# Mutational analysis of a minibinder against Pcc1

The binder covers a mostly helical surface of Pcc1, a subunit of the KEOPS complex from Sulfuracidifex metallicus. This surface combines a tryptophan and aliphatic side chains with polar and acidic residues. The 93-residue minibinder meets it mainly through helices 1 and 4. All structures and binding effects described here are computed, not measured.

Target sequence: MNAKVNVKLSNIEGKNAELLYGAIRQEEIDKDLVTLELEGNSLSIKICACSYTKTRAILNSYILWLYTILQSLEEVEKNDREITP

Starting binder sequence: SSEAERRRYKVIRRIFKLALEPLKGLEAESGGDKVLEKLVEIVEEKANKINNREDLDEFVAELEEELDKVDLSDRILRDARMILRIVIYIAYQ

Folding the sequences together gives this model.
């Protein structure tokens, strides 16, 4: 049995989409089970594993990683806004 | 300029501090795994001391030495390793 989950983050500002993709892709974890695609300003995460339980575990990991990335990028953006006029 | 450089390293210190929350959660979930405990200790004690590129390089080198001990078949350790690899990646951008 193959359980599938597809998550798409849309309308990501250009450089942030590349940063999300690069940050996650660097480890090449679970390449046979997860397809990570960057298309314009969208990031797609497709998970296909042998069971519902395994697919859910992988999804939970990706949610944790995405949250970490987005929180970090928010800090970067806050400091960019604080740079003068 | 030196002001922009100071602000850059302030951001770097902040993003490592933000990573402590999920890392400590994973440490608790692991029941006190020693590699994870050491990773949390390094971040908690040394992230505040990162003021320049040399400090960052030394900090990352120490983290990577411990990260090399992570068993990738262990989901909790794998998640913790990925959190740190993410923040390291962003810090060098």
């Amino acid at each position: 049995m193959n359980a599938k989950v597809n998550v798409k983050l849309s309308n990501i500002e250009g450089k942030n989409a590349e940063l999300l993709y690069g940050a996650i892709r660097q480890e090449e974890i679970d390449k046979d089970l997860v397809t990570l695609e960057l298309e314009g300003n969208s990031l797609s995460i497709k998970i296909c594993a042998c069971s519902y339980t395994k697919t859910r575990a992988i999804l939970n990991s990706y949610i944790l990683w995405l949250y970490t990335i987005l929180q970090s990028l928010e800090e970067v953006e806050k400091n960019d806004r604080e740079i003068t006029p | 300029s030196s002001e922009a450089e100071r602000r850059r390293y302030k951001v770097i210190r902040r993003i490592f501090k933000l990573a402590l929350e999920p890392l400590k959660g994973l440490e608790a979930e692991s029941g006190g795994d020693k590699v994870l405990e050491k990773l949390v200790e390094i971040v908690e004690e040394k992230a505040n001391k990162i003021n320049n590129r040399e400090d960052l390089d030394e900090f990352v080198a120490e983290l990577e030495e411990e990260l090399d001990k992570v068993d990738l078949s262990d989901r909790i350790l794998r998640d913790a390793r990925m959190i740190l690899r993410i923040v390291i990646y962003i810090a060098y951008q």

Each variant is built on and compared with the incumbent, the best design so far. Residues belong to the binder unless labelled as the target's.

## I15->M and D79->N

The I15->M, D79->N variant is predicted to engage the target about as strongly as the incumbent, the starting design, which stays. In helix 1, M15 keeps contact with target S72 but loses target E75. In helix 4, N79 loses target W65 but preserves the hydrogen bond to target S61, suggesting that a similarly sized amide can replace the carboxylate.

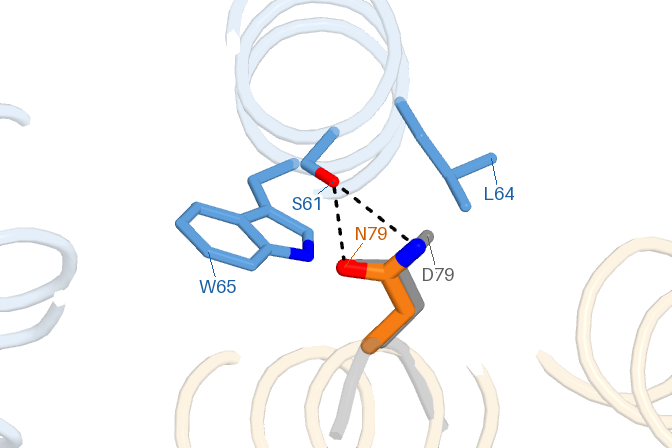
D79->N beside target S61, L64 and W65, with the old side chain gray, the new one orange and target residues blue. Each close-up shows one of several predicted models, with close polar atoms joined by dashes; a bond that most other predictions lack is treated as absent in the text.

## M82->F and I90->V

Following M82->F and I90->V, the modelled complex shows severely impaired binding, and both are dropped. F82 meets target I24, E27 and W65, as methionine does, though a rigid ring may fit less well. The shorter V90 loses target I69 and only grazes target S72 and V76. Either mutation could be responsible.

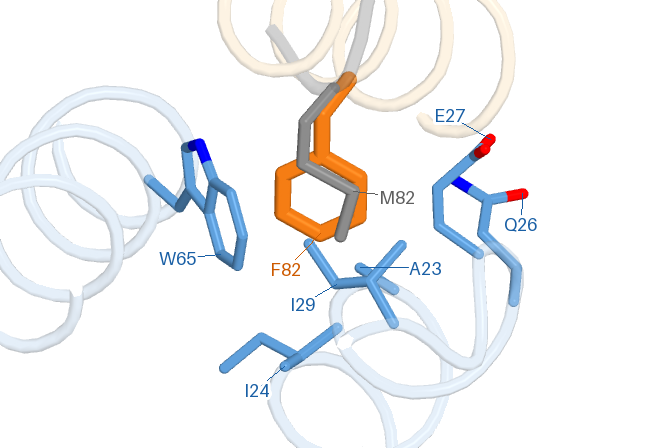
M82->F among target I24, E27 and W65.

## R85->N, V87->H and Y89->L

When R85->N, V87->H and Y89->L are introduced, the predicted complex is weaker, so the incumbent stands. N85 trades a salt bridge to target E27 for a hydrogen bond and loses the backbone hydrogen bond with target Q26. L89 retains target A23 but loses target G22 and Q26. A new hydrogen bond from H87 to target S72 apparently fails to compensate.

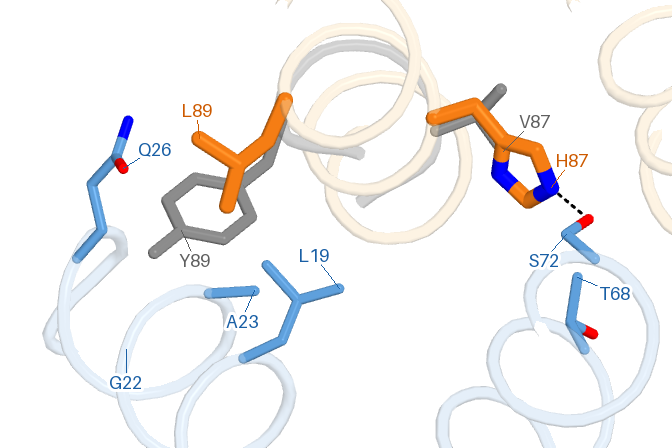
Y89->L and V87->H with target G22, A23, Q26 and S72.

## L18->H, D79->F and R81->Q

Introducing L18->H, D79->F and R81->Q is expected to lower binding sharply, and none is kept. The variant has no reliable placement, so its contacts are unknown. In the incumbent, L18 rests against target E75, D79 hydrogen-bonds to target S61, and R81 pairs with target E27. Phenylalanine cannot supply that side-chain hydrogen bond, nor glutamine the salt bridge.

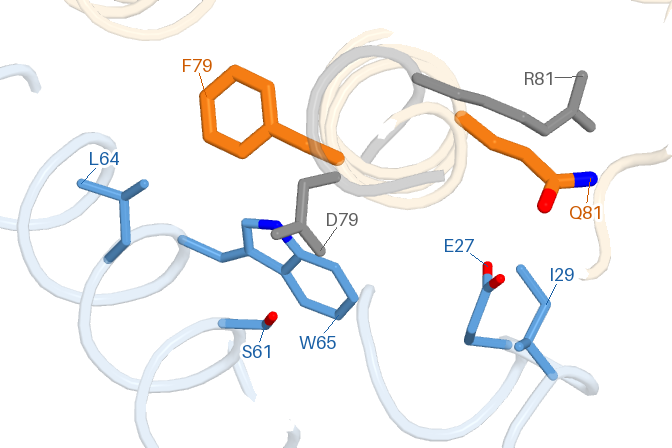
D79->F and R81->Q with target E27, S61 and W65.

## P22->R, R75->I and M82->F

In the P22->R, R75->I, M82->F variant, the computed association is much weaker than in the incumbent, which remains. R22 reaches target Y67 and hydrogen-bonds to target Q71, while position 75 in helix 4 stays marginal. F82 again keeps methionine's partners. The contacts do not explain the decline, although the recurrence of M82->F makes it a suspect.

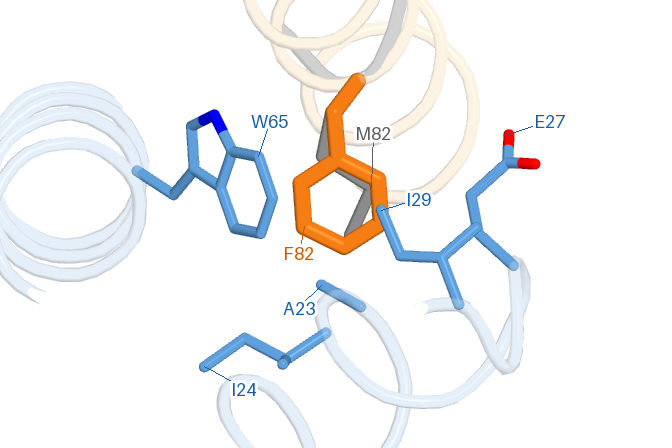
M82->F with target A23, I24, E27 and W65.

## E27->L, N48->E and R85->K

The E27->L, N48->E, R85->K variant is predicted to bind about as strongly as the incumbent and is not adopted. Binder positions 27 and 48 make no lasting target contact. K85 retains the backbone hydrogen bond with target Q26 and lies against target E27. It forms no salt bridge here, but may still complement that acidic residue's charge.

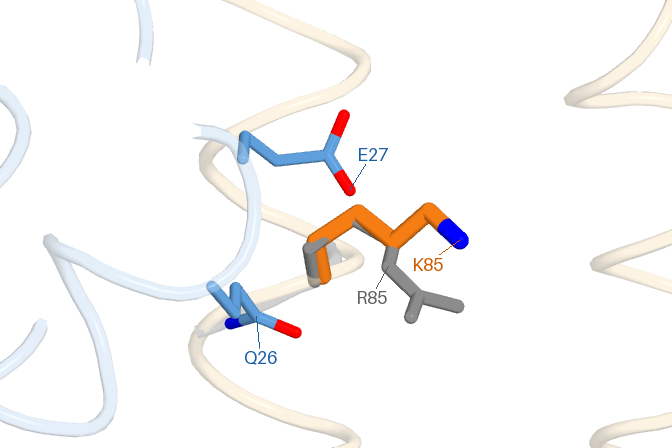
R85->K beside target Q26 and E27.

## L18->Y and D79->E

Following L18->Y and D79->E, predicted binding is greatly impaired, and the pair is discarded. Y18 adds a hydrogen bond to target E75. E79 keeps target S61 and W65 and adds a backbone hydrogen bond with the latter. These contacts do not account for the result; one possibility is that the larger side chains crowd the interface.

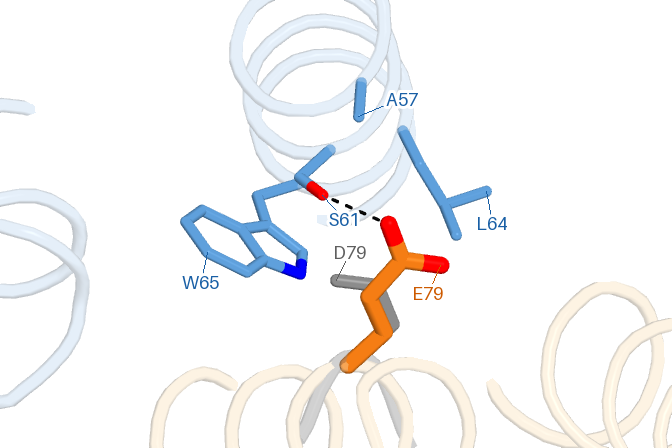
D79->E near target S61, L64 and W65.

## R14->G and R81->G

With R14->G and R81->G, the modelled complex is weaker, leaving the incumbent in place. The mutations remove salt bridges to target E75 and E27, respectively. Glycine also tends to destabilize helices, so both lost charge pairing and a less stable binder may contribute.

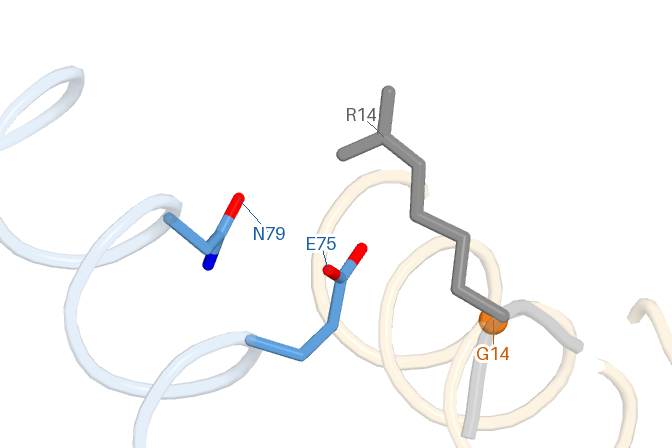
R14->G opposite target E75 and N79.

## I15->V and R85->A

Introducing I15->V and R85->A is predicted to lower binding, and neither is retained. V15 keeps target S72 and loses target E75, as M15 does without apparent cost. A85 preserves the backbone hydrogen bond with target Q26 but cannot form a salt bridge with target E27. Together with the N85 and K85 variants, this suggests a preference for positive charge here.

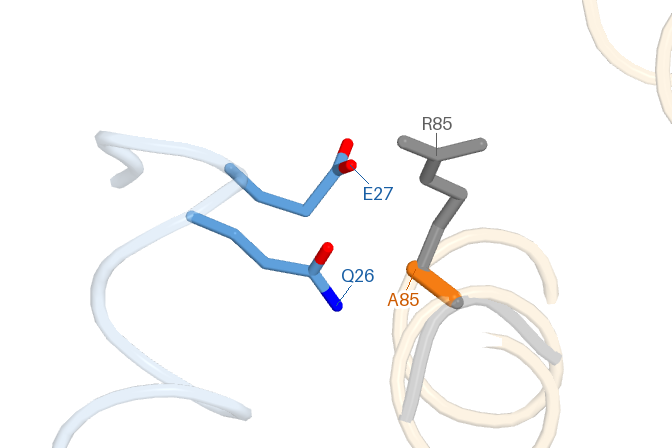
R85->A beside target Q26 and E27.

## K17->R, R78->L and R85->K

In the K17->R, R78->L, R85->K variant, the predicted association is stronger, and this design becomes the incumbent. L78 gives up arginine's salt bridge to target D30 but nestles against target I29 and W65, while R75 takes over the pairing with target D30. K85 keeps the salt bridge to target E27, and R17 has no persistent target contact. Placing leucine beside nonpolar side chains while preserving the charge pair plausibly explains the gain, though no mutation is isolated.

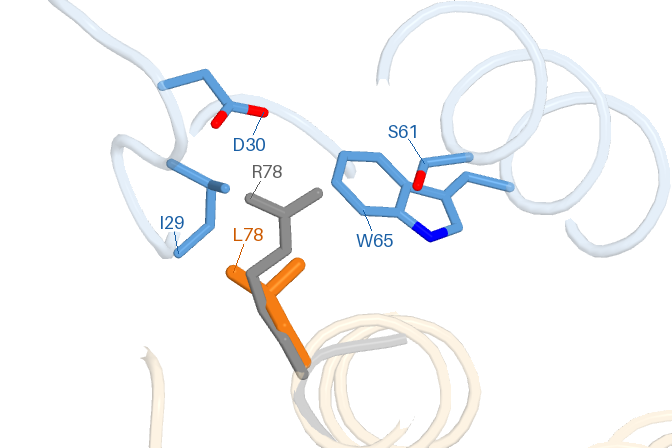
R78->L among target I29, D30 and W65.

## K38->E and I83->V

The K38->E, I83->V variant is expected to engage the target about as strongly as the incumbent, which is kept. Position 38 in helix 2 has no regular target partner. V83 touches target L64 as isoleucine does, so the smaller branched side chain seems sufficient.

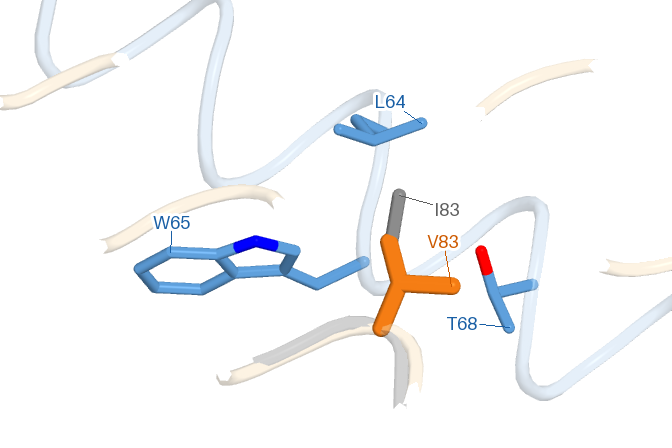
I83->V near target L64, W65 and T68.

## I15->M and P22->L

Following I15->M and P22->L, the modelled complex shows improved binding, and both mutations carry forward. Where proline only brushes target L64, L22 lies against target Y67 and T68; leucine also suits a helix better. M15 keeps target S72 and loses target E75. Since I15->M brings no gain alongside D79->N, L22 is the likelier contributor, but it is not tested alone.

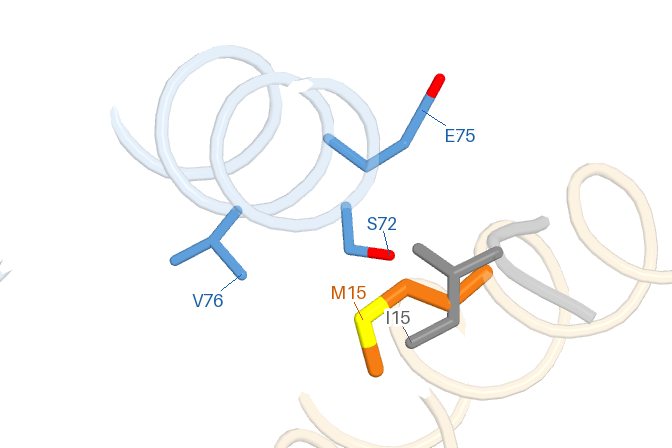
I15->M with target S72, E75 and V76.

## R14->K, D79->F and I86->N

When R14->K, D79->F and I86->N are introduced, the predicted complex is far weaker, and the incumbent holds. No dependable binding arrangement emerges. The incumbent's I86 sits among target A23, W65, T68 and I69, a largely nonpolar pocket that probably disfavors asparagine. F79 would forfeit hydrogen bonds to target S61 and W65, whereas K14 conserves the charge beside target E75.

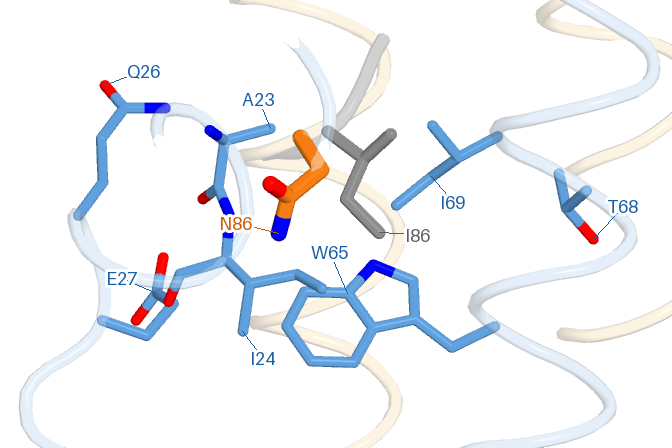
I86->N among target A23, W65, T68 and I69.

## L26->I, R75->K and I90->P

Introducing L26->I, R75->K and I90->P is expected to reduce binding severely, so all are dropped. The variant cannot be positioned with confidence. In the incumbent, L26 grazes target L64, I90 contacts target I69, and R75 engages target D30, I58 and S61. Lysine may not reproduce arginine's network, and proline may distort the end of helix 4.

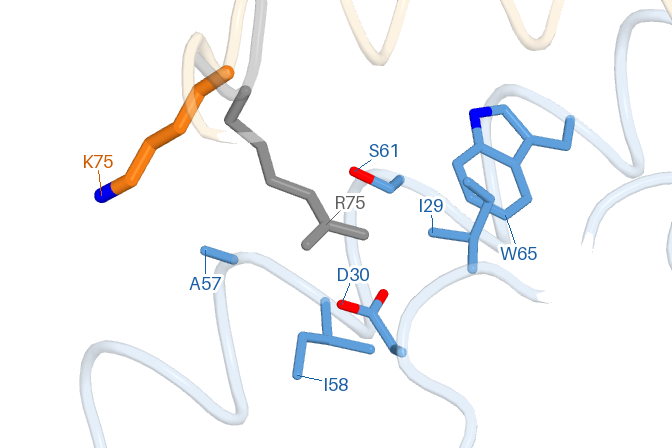
R75->K, overlaid on the earlier design's pose, with target D30, I58 and S61.

## R75->Q and D79->E

In the R75->Q, D79->E variant, the computed association is far weaker than in the incumbent, which stays. Its placement is uncertain. Both original residues hydrogen-bond to target S61. Glutamine lacks the charge to pair with target D30, and glutamate may be too long for position 79, consistent with the earlier E79 variant.

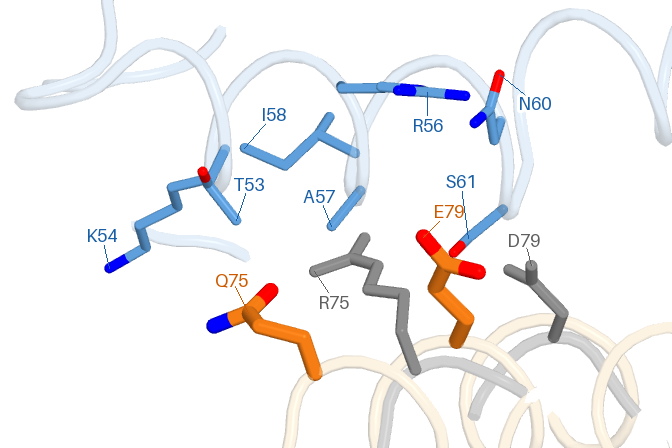
D79->E and R75->Q near target A57, I58 and S61.

## R14->E, M15->R and L22->F

The R14->E, M15->R, L22->F variant is predicted to engage the target far less strongly and is set aside. Position 14 shifts from target E75 to V76, and position 15 from target S72 to L73. F22 keeps target Y67 and T68. Repulsion between E14 and target E75, and a charged R15 against a leucine, are plausible causes.

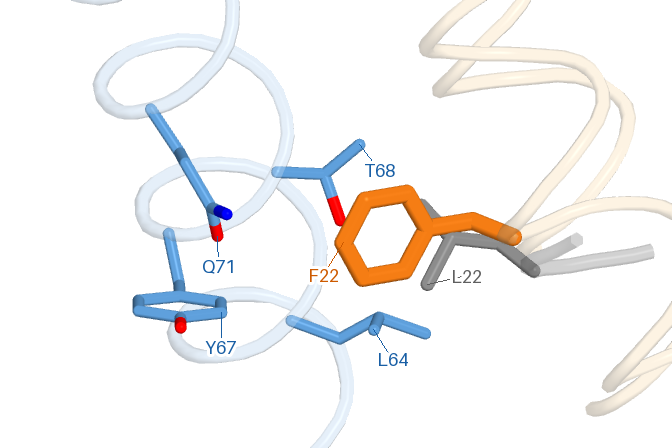
L22->F beside target Y67 and T68.

## R75->I and D79->V

Following R75->I and D79->V, predicted binding is heavily impaired, and the incumbent is unchanged. No trustworthy model of the complex results. Neither aliphatic side chain can maintain the polar bonds to target D30, S61 and W65, suggesting that this patch needs polar partners.

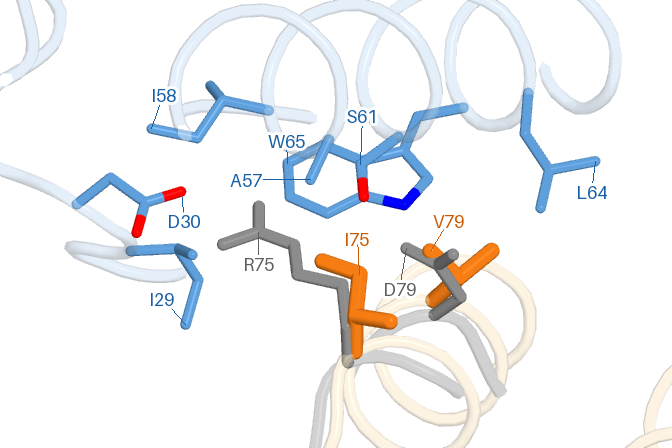
R75->I and D79->V, overlaid on the earlier design's pose, with target D30, S61 and W65.

## Final design and target preferences

The best design carries I15->M, K17->R, P22->L, R78->L and R85->K. It is predicted to bind far better than the starting design, with a confidently modelled interface.

Final binder sequence: SSEAERRRYKVIRRMFRLALELLKGLEAESGGDKVLEKLVEIVEEKANKINNREDLDEFVAELEEELDKVDLSDRILLDARMILKIVIYIAYQ

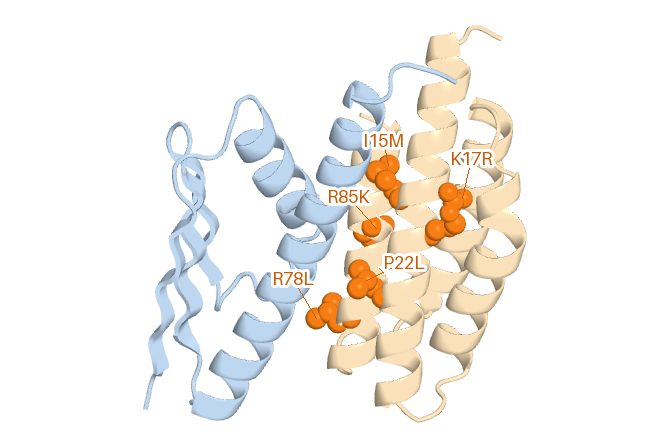
The final complex, with the target pale blue, the binder pale orange and side chains that differ from the start as orange spheres.

The predictions favor a nonpolar core on helix 4: L78 against target I29, M82 against target I29 and W65, isoleucine or valine at 83 against target L64, and I86 and I90 against target I69. Y89 covers target G22, A23 and Q26. On helix 1, they favor leucine at 22 against target Y67 and T68, L18 beside target Q71, and methionine or isoleucine at 15 beside target S72.

Around this core, they favor a short polar residue, aspartate or asparagine, at 79 for target S61. Positive charges suit the acidic surface, with R75 facing target D30, R81 and a basic residue at 85 facing target E27, and R14 facing target E75.

The predictions argue against longer or nonpolar residues at 79, phenylalanine at 82, loss of those positive charges, a polar residue at 86, and glycine or proline in the contacting helices. Because every variant combines mutations, these individual preferences remain inferences.